# Substitutions at the interface of a minibinder with pyruvate kinase

The surface covered by the binder lay on pyruvate kinase from Actinomycetes, in a sequence that may represent a single domain of the enzyme. It comprised the N-terminal loop, a helical stretch bearing both nonpolar and charged side chains, and neighbouring hydrophobic strand residues with their flanking loops. The binder, 64 residues long, met this surface with two helices.

Target sequence: MPRTKRGVISYAARDIGERLDAKALVAFTQSGDTVRRLARLHTPLPLLAFTAWPEVRSQLAMTWGTETFIVPKMESTDGMIRQVDKSLLELGRYKRGDLVVIVAGAPPGTVGSTNLIHVHRIGEDDV

Starting binder sequence: SEEEQMDALSRIFDAFVSRIVSLYKASTSSKTLRELLKLLNSFLKAVDDTVEQLQKEEAEALAN

Predicted complex (target, then binder):
Amino acid sequence: MPRTKRGVISYAARDIGERLDAKALVAFTQSGDTVRRLARLHTPLPLLAFTAWPEVRSQLAMTWGTETFIVPKMESTDGMIRQVDKSLLELGRYKRGDLVVIVAGAPPGTVGSTNLIHVHRIGEDDV
Amino acid sequence: SEEEQMDALSRIFDAFVSRIVSLYKASTSSKTLRELLKLLNSFLKAVDDTVEQLQKEEAEALAN
């Protein structure tokens, strides 16, 4: 387990994803930090970054061998799940029933943000 | 004792992940899995707060 506060969430998400044979790790990021931490773990899982900020997309596209997508700002877990379904199905490399791990982490200094790990099967709707 | 605390947290973390994986593979209901993930997220926040405090103490020690 990593000894850094921001590494723990990324380590957990990667470990869960690898143990469950997930098809991808999907990270919603404001600063790119969660995605960079995931990339440093050298996981064989595809790493997909979702961000509302074009400057974050540019930073990540240059550095980490990850796929980064511009998406609307998300305010709920359900919104993130729907965005993952839409984006991954549109890519044509993922299908309904594929398991993915979704991560959302707070950047340093952000008040009230909640860290989240969610395990999701693409196209499955809980409501 | 910092190393001992991190080792203990690592063992608890591994137990959580193993339990989640086992329950998920057993096709446990979505509701039960969500409650377990809520507990995991709460635990991860507690670990994150602990790591943050340890890093703060380490930085203060280096400044002195």

At the start, the binder's first helix ran along target A12, D15, I16, R19 and L20, while its second covered target K5, I9, L116, I117 and V119. Each trial applied one or more substitutions to the best design so far, termed the baseline. All structures and outcomes were computational predictions, assessed at the interface rather than measured.

## Trial 1: F13N+V17Y

Given F13N+V17Y, the model expected diminished binding. Binder F13 had rested on target A12, and binder V17 on target D15 and I16. The variant could not be placed reliably, so its contacts were unknown. Exchanging an aromatic ring for a small amide may have removed useful packing, or tyrosine may have crowded the target helix, but the two effects were not separated.

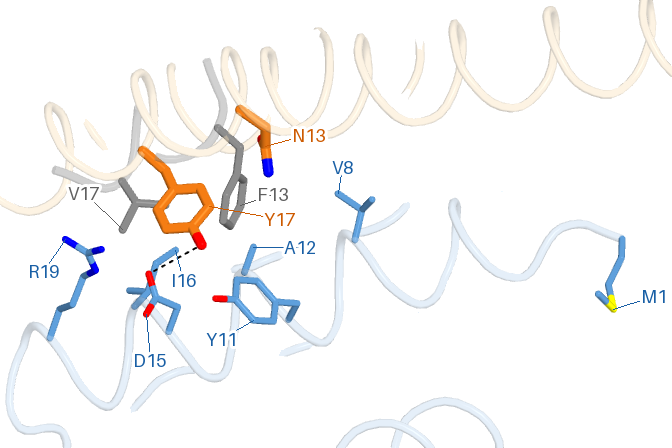
F13N+V17Y near target A12, D15 and I16, with old side chains in gray, new ones in orange and target residues in blue. In every panel, a dashed line is a polar contact in that particular model; the description keeps to bonds found in a majority of the models.

## Trial 2: S18R+K25R

For S18R+K25R, the predicted verdict was an equivalent binder. Binder S18 had hydrogen-bonded to target R19, whereas its replacement found no lasting partner. Binder K25 had only grazed target R19 and L20, and arginine there bonded to the backbone of R19. Gain and loss may have cancelled, or neither bond mattered much.

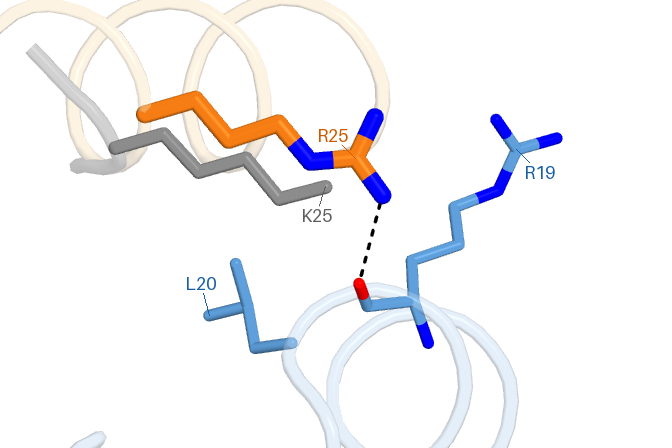
K25R beside target R19 and L20.

## Trial 3: V51F+Q55T

Against the target, V51F+Q55T was predicted to perform on par with the baseline. Binder V51 had packed against target T4, while the phenylalanine merely brushed target K5, so the larger ring apparently found no pocket to fill. Binder position 55 made no persistent contact with either side chain.

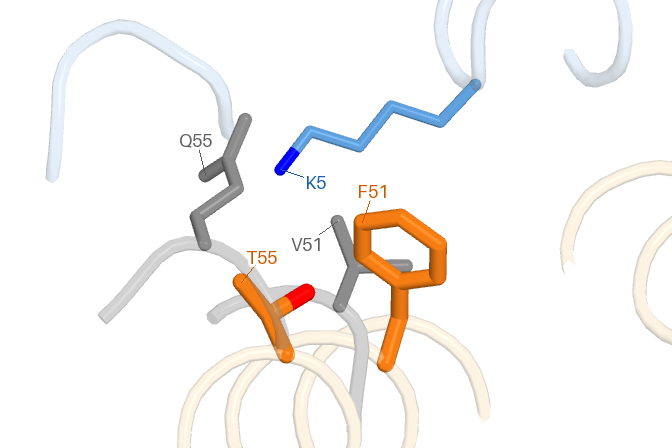
V51F+Q55T near target K5, with the old binder laid onto the new pose.

## Trial 4: E3S+Q55G

Within the binder, E3S+Q55G did not appreciably alter predicted affinity. Binder E3 had made only glancing contact with target R3, and binder Q55 had no steady partner, so there was probably little to lose. The variant's pose, however, was uncertain.

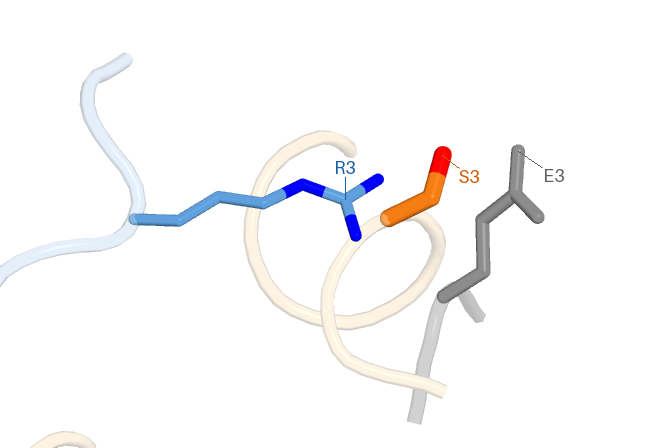
E3S beside target R3, with the variant laid onto the earlier pose.

## Trial 5: E52F

Given E52F, binding was expected to remain about the same. Binder E52 had no stable contact with the target, and the variant yielded no dependable pose. Nothing indicated that replacing the acid with a hydrophobic ring had extended the interface.

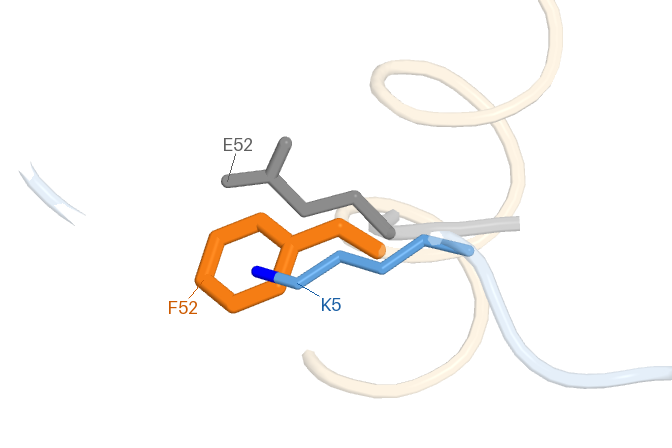
E52F near target K5, with the variant superimposed on the earlier pose.

## Trial 6: V21P+S30N

The computed verdict on V21P+S30N was an impaired binder. Binder V21 had sat against target R19 and L20, whereas binder S30 had no regular partner. Proline lacks the backbone amide hydrogen that helical bonding requires, so distortion of the first helix was a plausible cause. That substitution was not tested alone, however, and the variant's placement was unresolved.

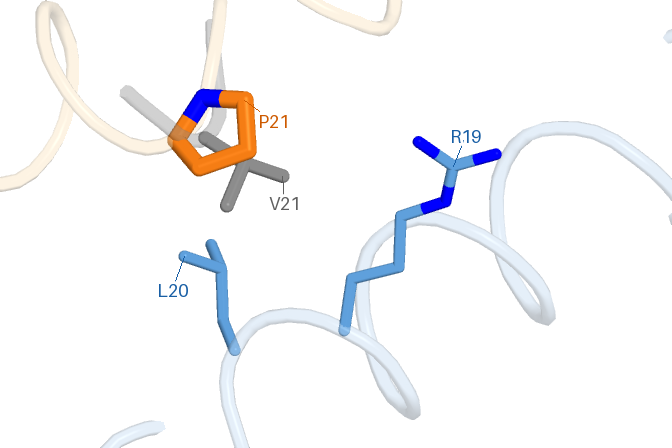
V21P beside target R19 and L20, with the variant laid onto the earlier pose.

## Trial 7: S18G+L44K

The S18G+L44K variant was predicted to perform worse than the baseline. Binder L44 had nestled against target I9 and I117, and binder S18 had bonded to target R19. No trustworthy pose emerged. Burying a lysine charge between two isoleucines would probably be costly, although glycine could also have loosened the binder's first helix.

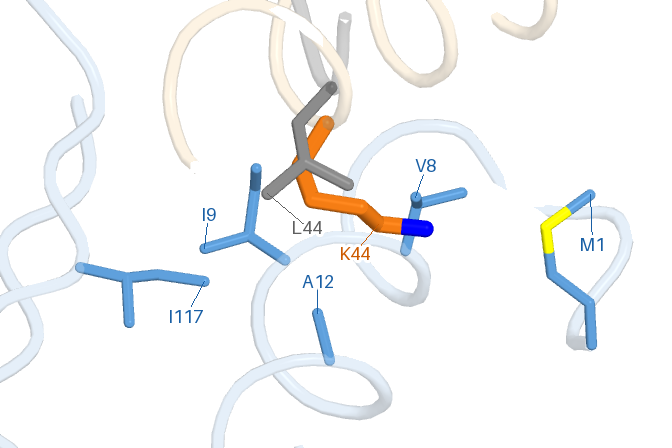
L44K among target I9, A12 and I117, with the variant overlaid on the earlier pose.

## Trial 8: S10Y

S10Y left the modelled affinity essentially unchanged. Binder S10 had only skimmed target M1. Tyrosine could in principle reach further across the target's N-terminal loop, but the pose was too uncertain to establish any new contact.

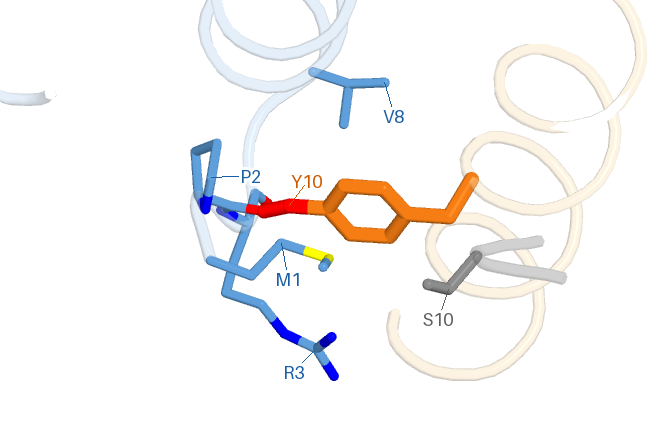
S10Y near target M1, P2, R3 and V8.

## Trial 9: K25R

Given K25R alone, the model expected unaltered binding. As in trial 2, a marginal lysine contact became a hydrogen bond to the backbone of target R19. The new arginine also lay close to the positive charge of that residue, and repulsion may have offset the bond.

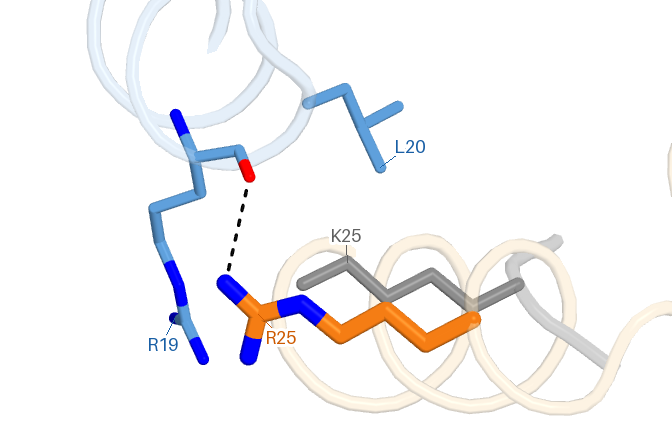
K25R next to target R19 and L20.

## Trial 10: A46L+Q55E

The prediction for A46L+Q55E was an equivalent binder. Neither binder A46 nor Q55 had engaged the target consistently, and the variant could not be positioned with confidence. The added bulk and charge were presumably tolerated because they fell outside the contact surface.

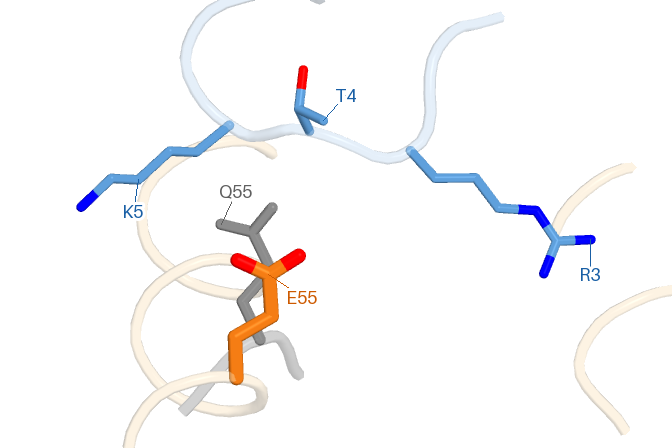
Q55E near target R3, T4 and K5, with the variant laid onto the earlier pose.

## Trial 11: E3Y

Against the target, E3Y was modelled as performing level with the baseline. Its pose was doubtful, but the outcome agreed with trial 4 in suggesting that the faint contact between binder E3 and target R3 contributed little, despite their opposite charges. The starting design remained the baseline.

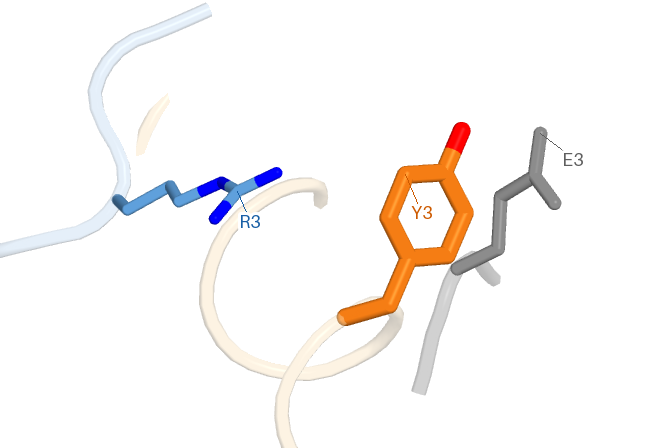
E3Y beside target R3.

## Trial 12: Y24V

Within the binder, Y24V greatly increased predicted affinity and was carried forward. Binder Y24 had contacted target L20, L99, V119 and R121, with a hydrogen bond to the last, whereas valine touched only L20. Elsewhere, binder D7 gained a salt bridge to target R3, and binder K25 and L37 settled against target L20 and H118, respectively.

The local loss of contacts did not explain the gain. One possibility was that the smaller side chain let this version of the binder seat itself better along the whole surface.

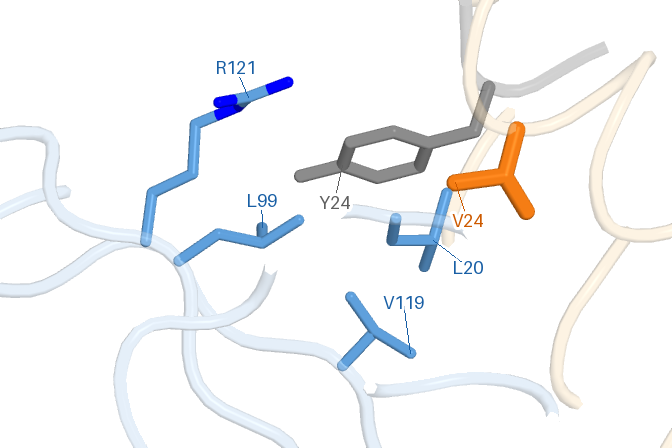
Y24V among target L20, L99, V119 and R121.

## Trial 13: F13Y+D14E

Given F13Y+D14E, the model expected much improved binding, and both substitutions joined Y24V in the baseline. In the preceding design, binder F13 had lain against target M1, V8, Y11 and A12. Tyrosine kept most of that packing and added a hydrogen bond to target D15. Binder D14 had lacked a steady partner, but the longer glutamate formed a salt bridge with target R19, despite approaching the like charge of target D15.

Binder V17 also gained packing on target R19, while binder S18 lost its bond to it. Both new polar interactions plausibly suited this charged part of the target helix, but neither substitution could be credited alone.

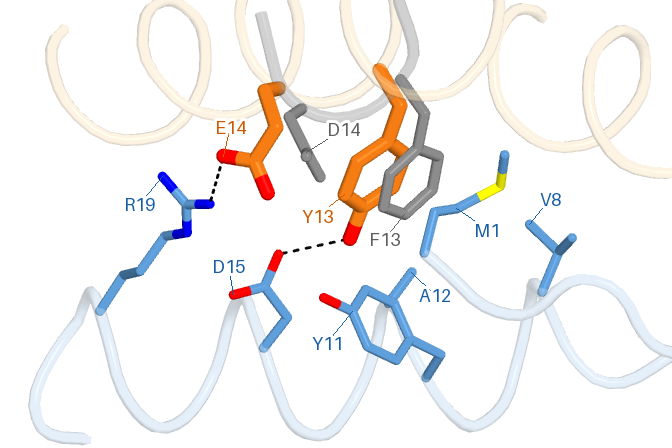
F13Y+D14E against target M1, Y11, A12, D15 and R19.

## Trial 14: K25L+V47W

For K25L+V47W, the predicted verdict was an impaired binder, and the baseline stood. Leucine at binder position 25 still touched target L20 but could not donate lysine's hydrogen bond to the target R19 backbone. Binder V47 had contacted target M1 and V8, while tryptophan retained only V8. Binder V21 and L40 also lost contact with target I16. The missing bond, a displacement by the bulky ring, or both may have been responsible.

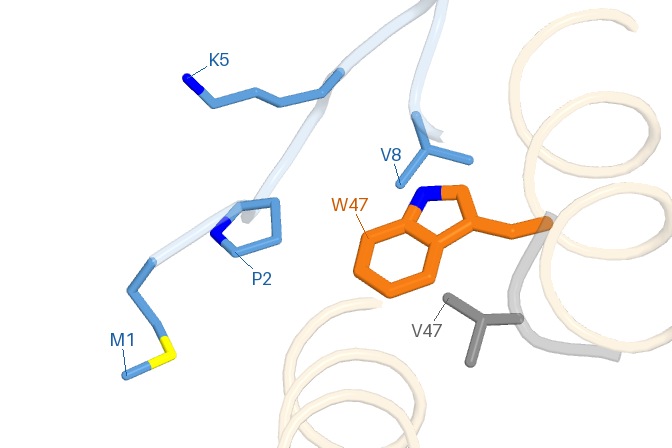
V47W near target M1, P2, K5 and V8.

## Trial 15: V24Y+D48I

The V24Y+D48I variant was predicted to perform better than the baseline and replaced it. Binder D48 had touched target V8, whereas isoleucine spread across target K5, V8 and I9, a patch whose aliphatic groups should suit a nonpolar partner. At binder position 24, the restored tyrosine kept valine's contact with target L20 and added V119, without regaining L99 or R121.

Since removing this tyrosine had helped earlier, D48I was a tempting explanation. It was not isolated, however, and tyrosine may have fitted differently in the altered binder.

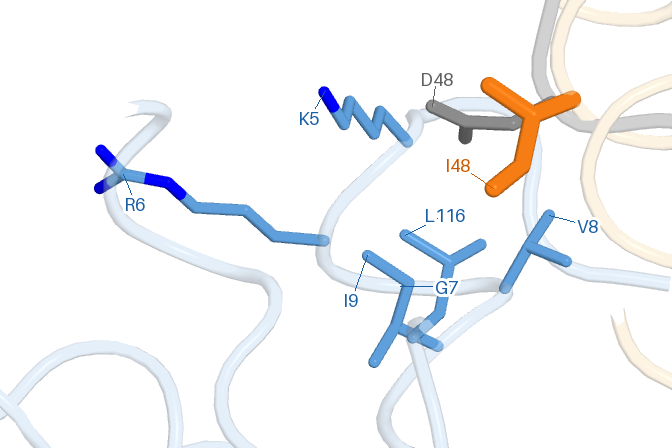
D48I against target K5, V8, I9 and L116.

## Trial 16: L37D+V47L

L37D+V47L made little difference to computed affinity and was not retained. Binder L37 had leaned on target V119, while aspartate bonded to that residue's backbone and touched target H118. Binder position 47 contacted target M1 before and after. Elsewhere, binder R34 exchanged packing on target V127 for a salt bridge with target D78, suggesting a rearrangement in which gains roughly balanced losses.

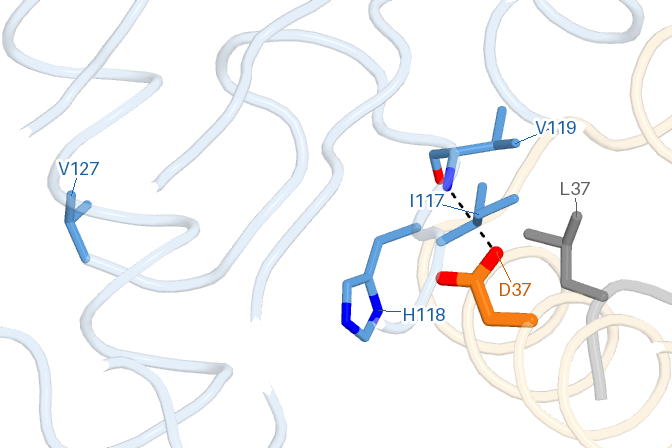
L37D near target I117, H118, V119 and V127.

## Trial 17: S10E+I48E

Given S10E+I48E, the model expected diminished binding, so the baseline was kept. Glutamate at binder position 10 turned a slight contact with target M1 into packing and a backbone hydrogen bond. At binder position 48, glutamate stayed against target K5 and V8 but lost I9. The cost of stripping water from a carboxylate beside nonpolar residues could explain the decline, although a contribution from S10E could not be excluded.

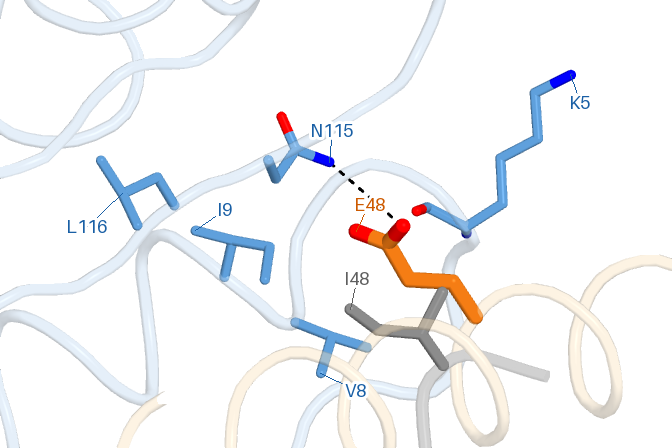
I48E beside target K5, V8 and I9.

## Trial 18: I48A

The modelled verdict on I48A was an equivalent binder, and isoleucine was retained. Like glutamate, alanine kept target K5 and V8 and lost I9. Binder V47 and V51 gained contact with target V8, and binder D49 formed a salt bridge with target K5, perhaps in compensation. Reaching target I9 from this position therefore seemed dispensable, and avoiding an acid may have mattered more than size.

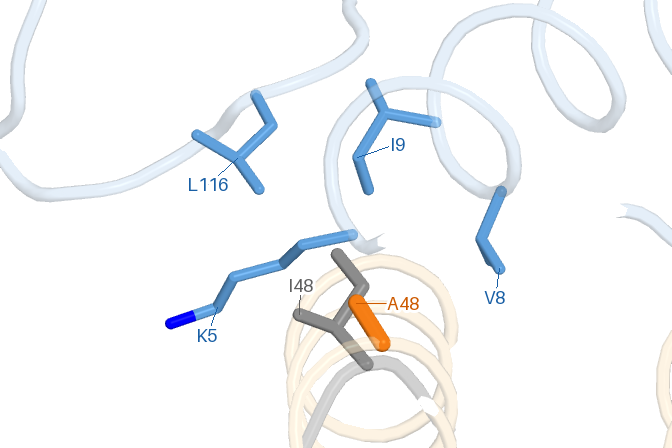
I48A beside target K5, V8, I9 and L116.

## The design carrying F13Y+D14E+D48I

The best design overall came from trial 15. It ranked far above the start and had a confidently predicted interface. Because binder position 24 had returned to tyrosine, its net substitutions were F13Y+D14E+D48I.

Final binder sequence: SEEEQMDALSRIYEAFVSRIVSLYKASTSSKTLRELLKLLNSFLKAVIDTVEQLQKEEAEALAN

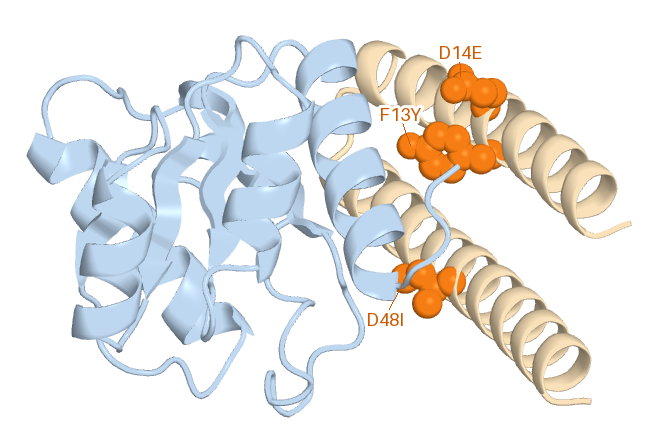
The final complex, with the target in pale blue, the binder in pale orange and the side chains of F13Y+D14E+D48I as orange spheres.

## What the predictions favoured

The predictions favoured a nonpolar contact face bordered by matched polar groups. On the binder's first helix, Y13 combined aromatic packing with a hydrogen bond to target D15, and E14 paired with target R19, a combination tested only together. Compact valines at binder positions 17 and 21 covered target R19 and L20, and either lysine or arginine at position 25 could bond to the target R19 backbone. Binder position 24 appeared to depend on context, since valine was strongly preferred in the starting design but the best design carried tyrosine.

On the second helix, the favoured arrangement placed binder L44 against target A12 and I117, bonded binder N41 to the backbone of target L116 and I117, and set isoleucine or alanine at binder position 48 over target V8. Substitutions at peripheral binder positions 3, 46, 52 and 55 brought no predicted benefit.

The features to avoid were less certain, because each appeared in a paired substitution. The predictions disfavoured binders carrying asparagine at position 13 with tyrosine at 17, leucine at 25 with tryptophan at 47, proline at 21, lysine at 44, or an acid at 48.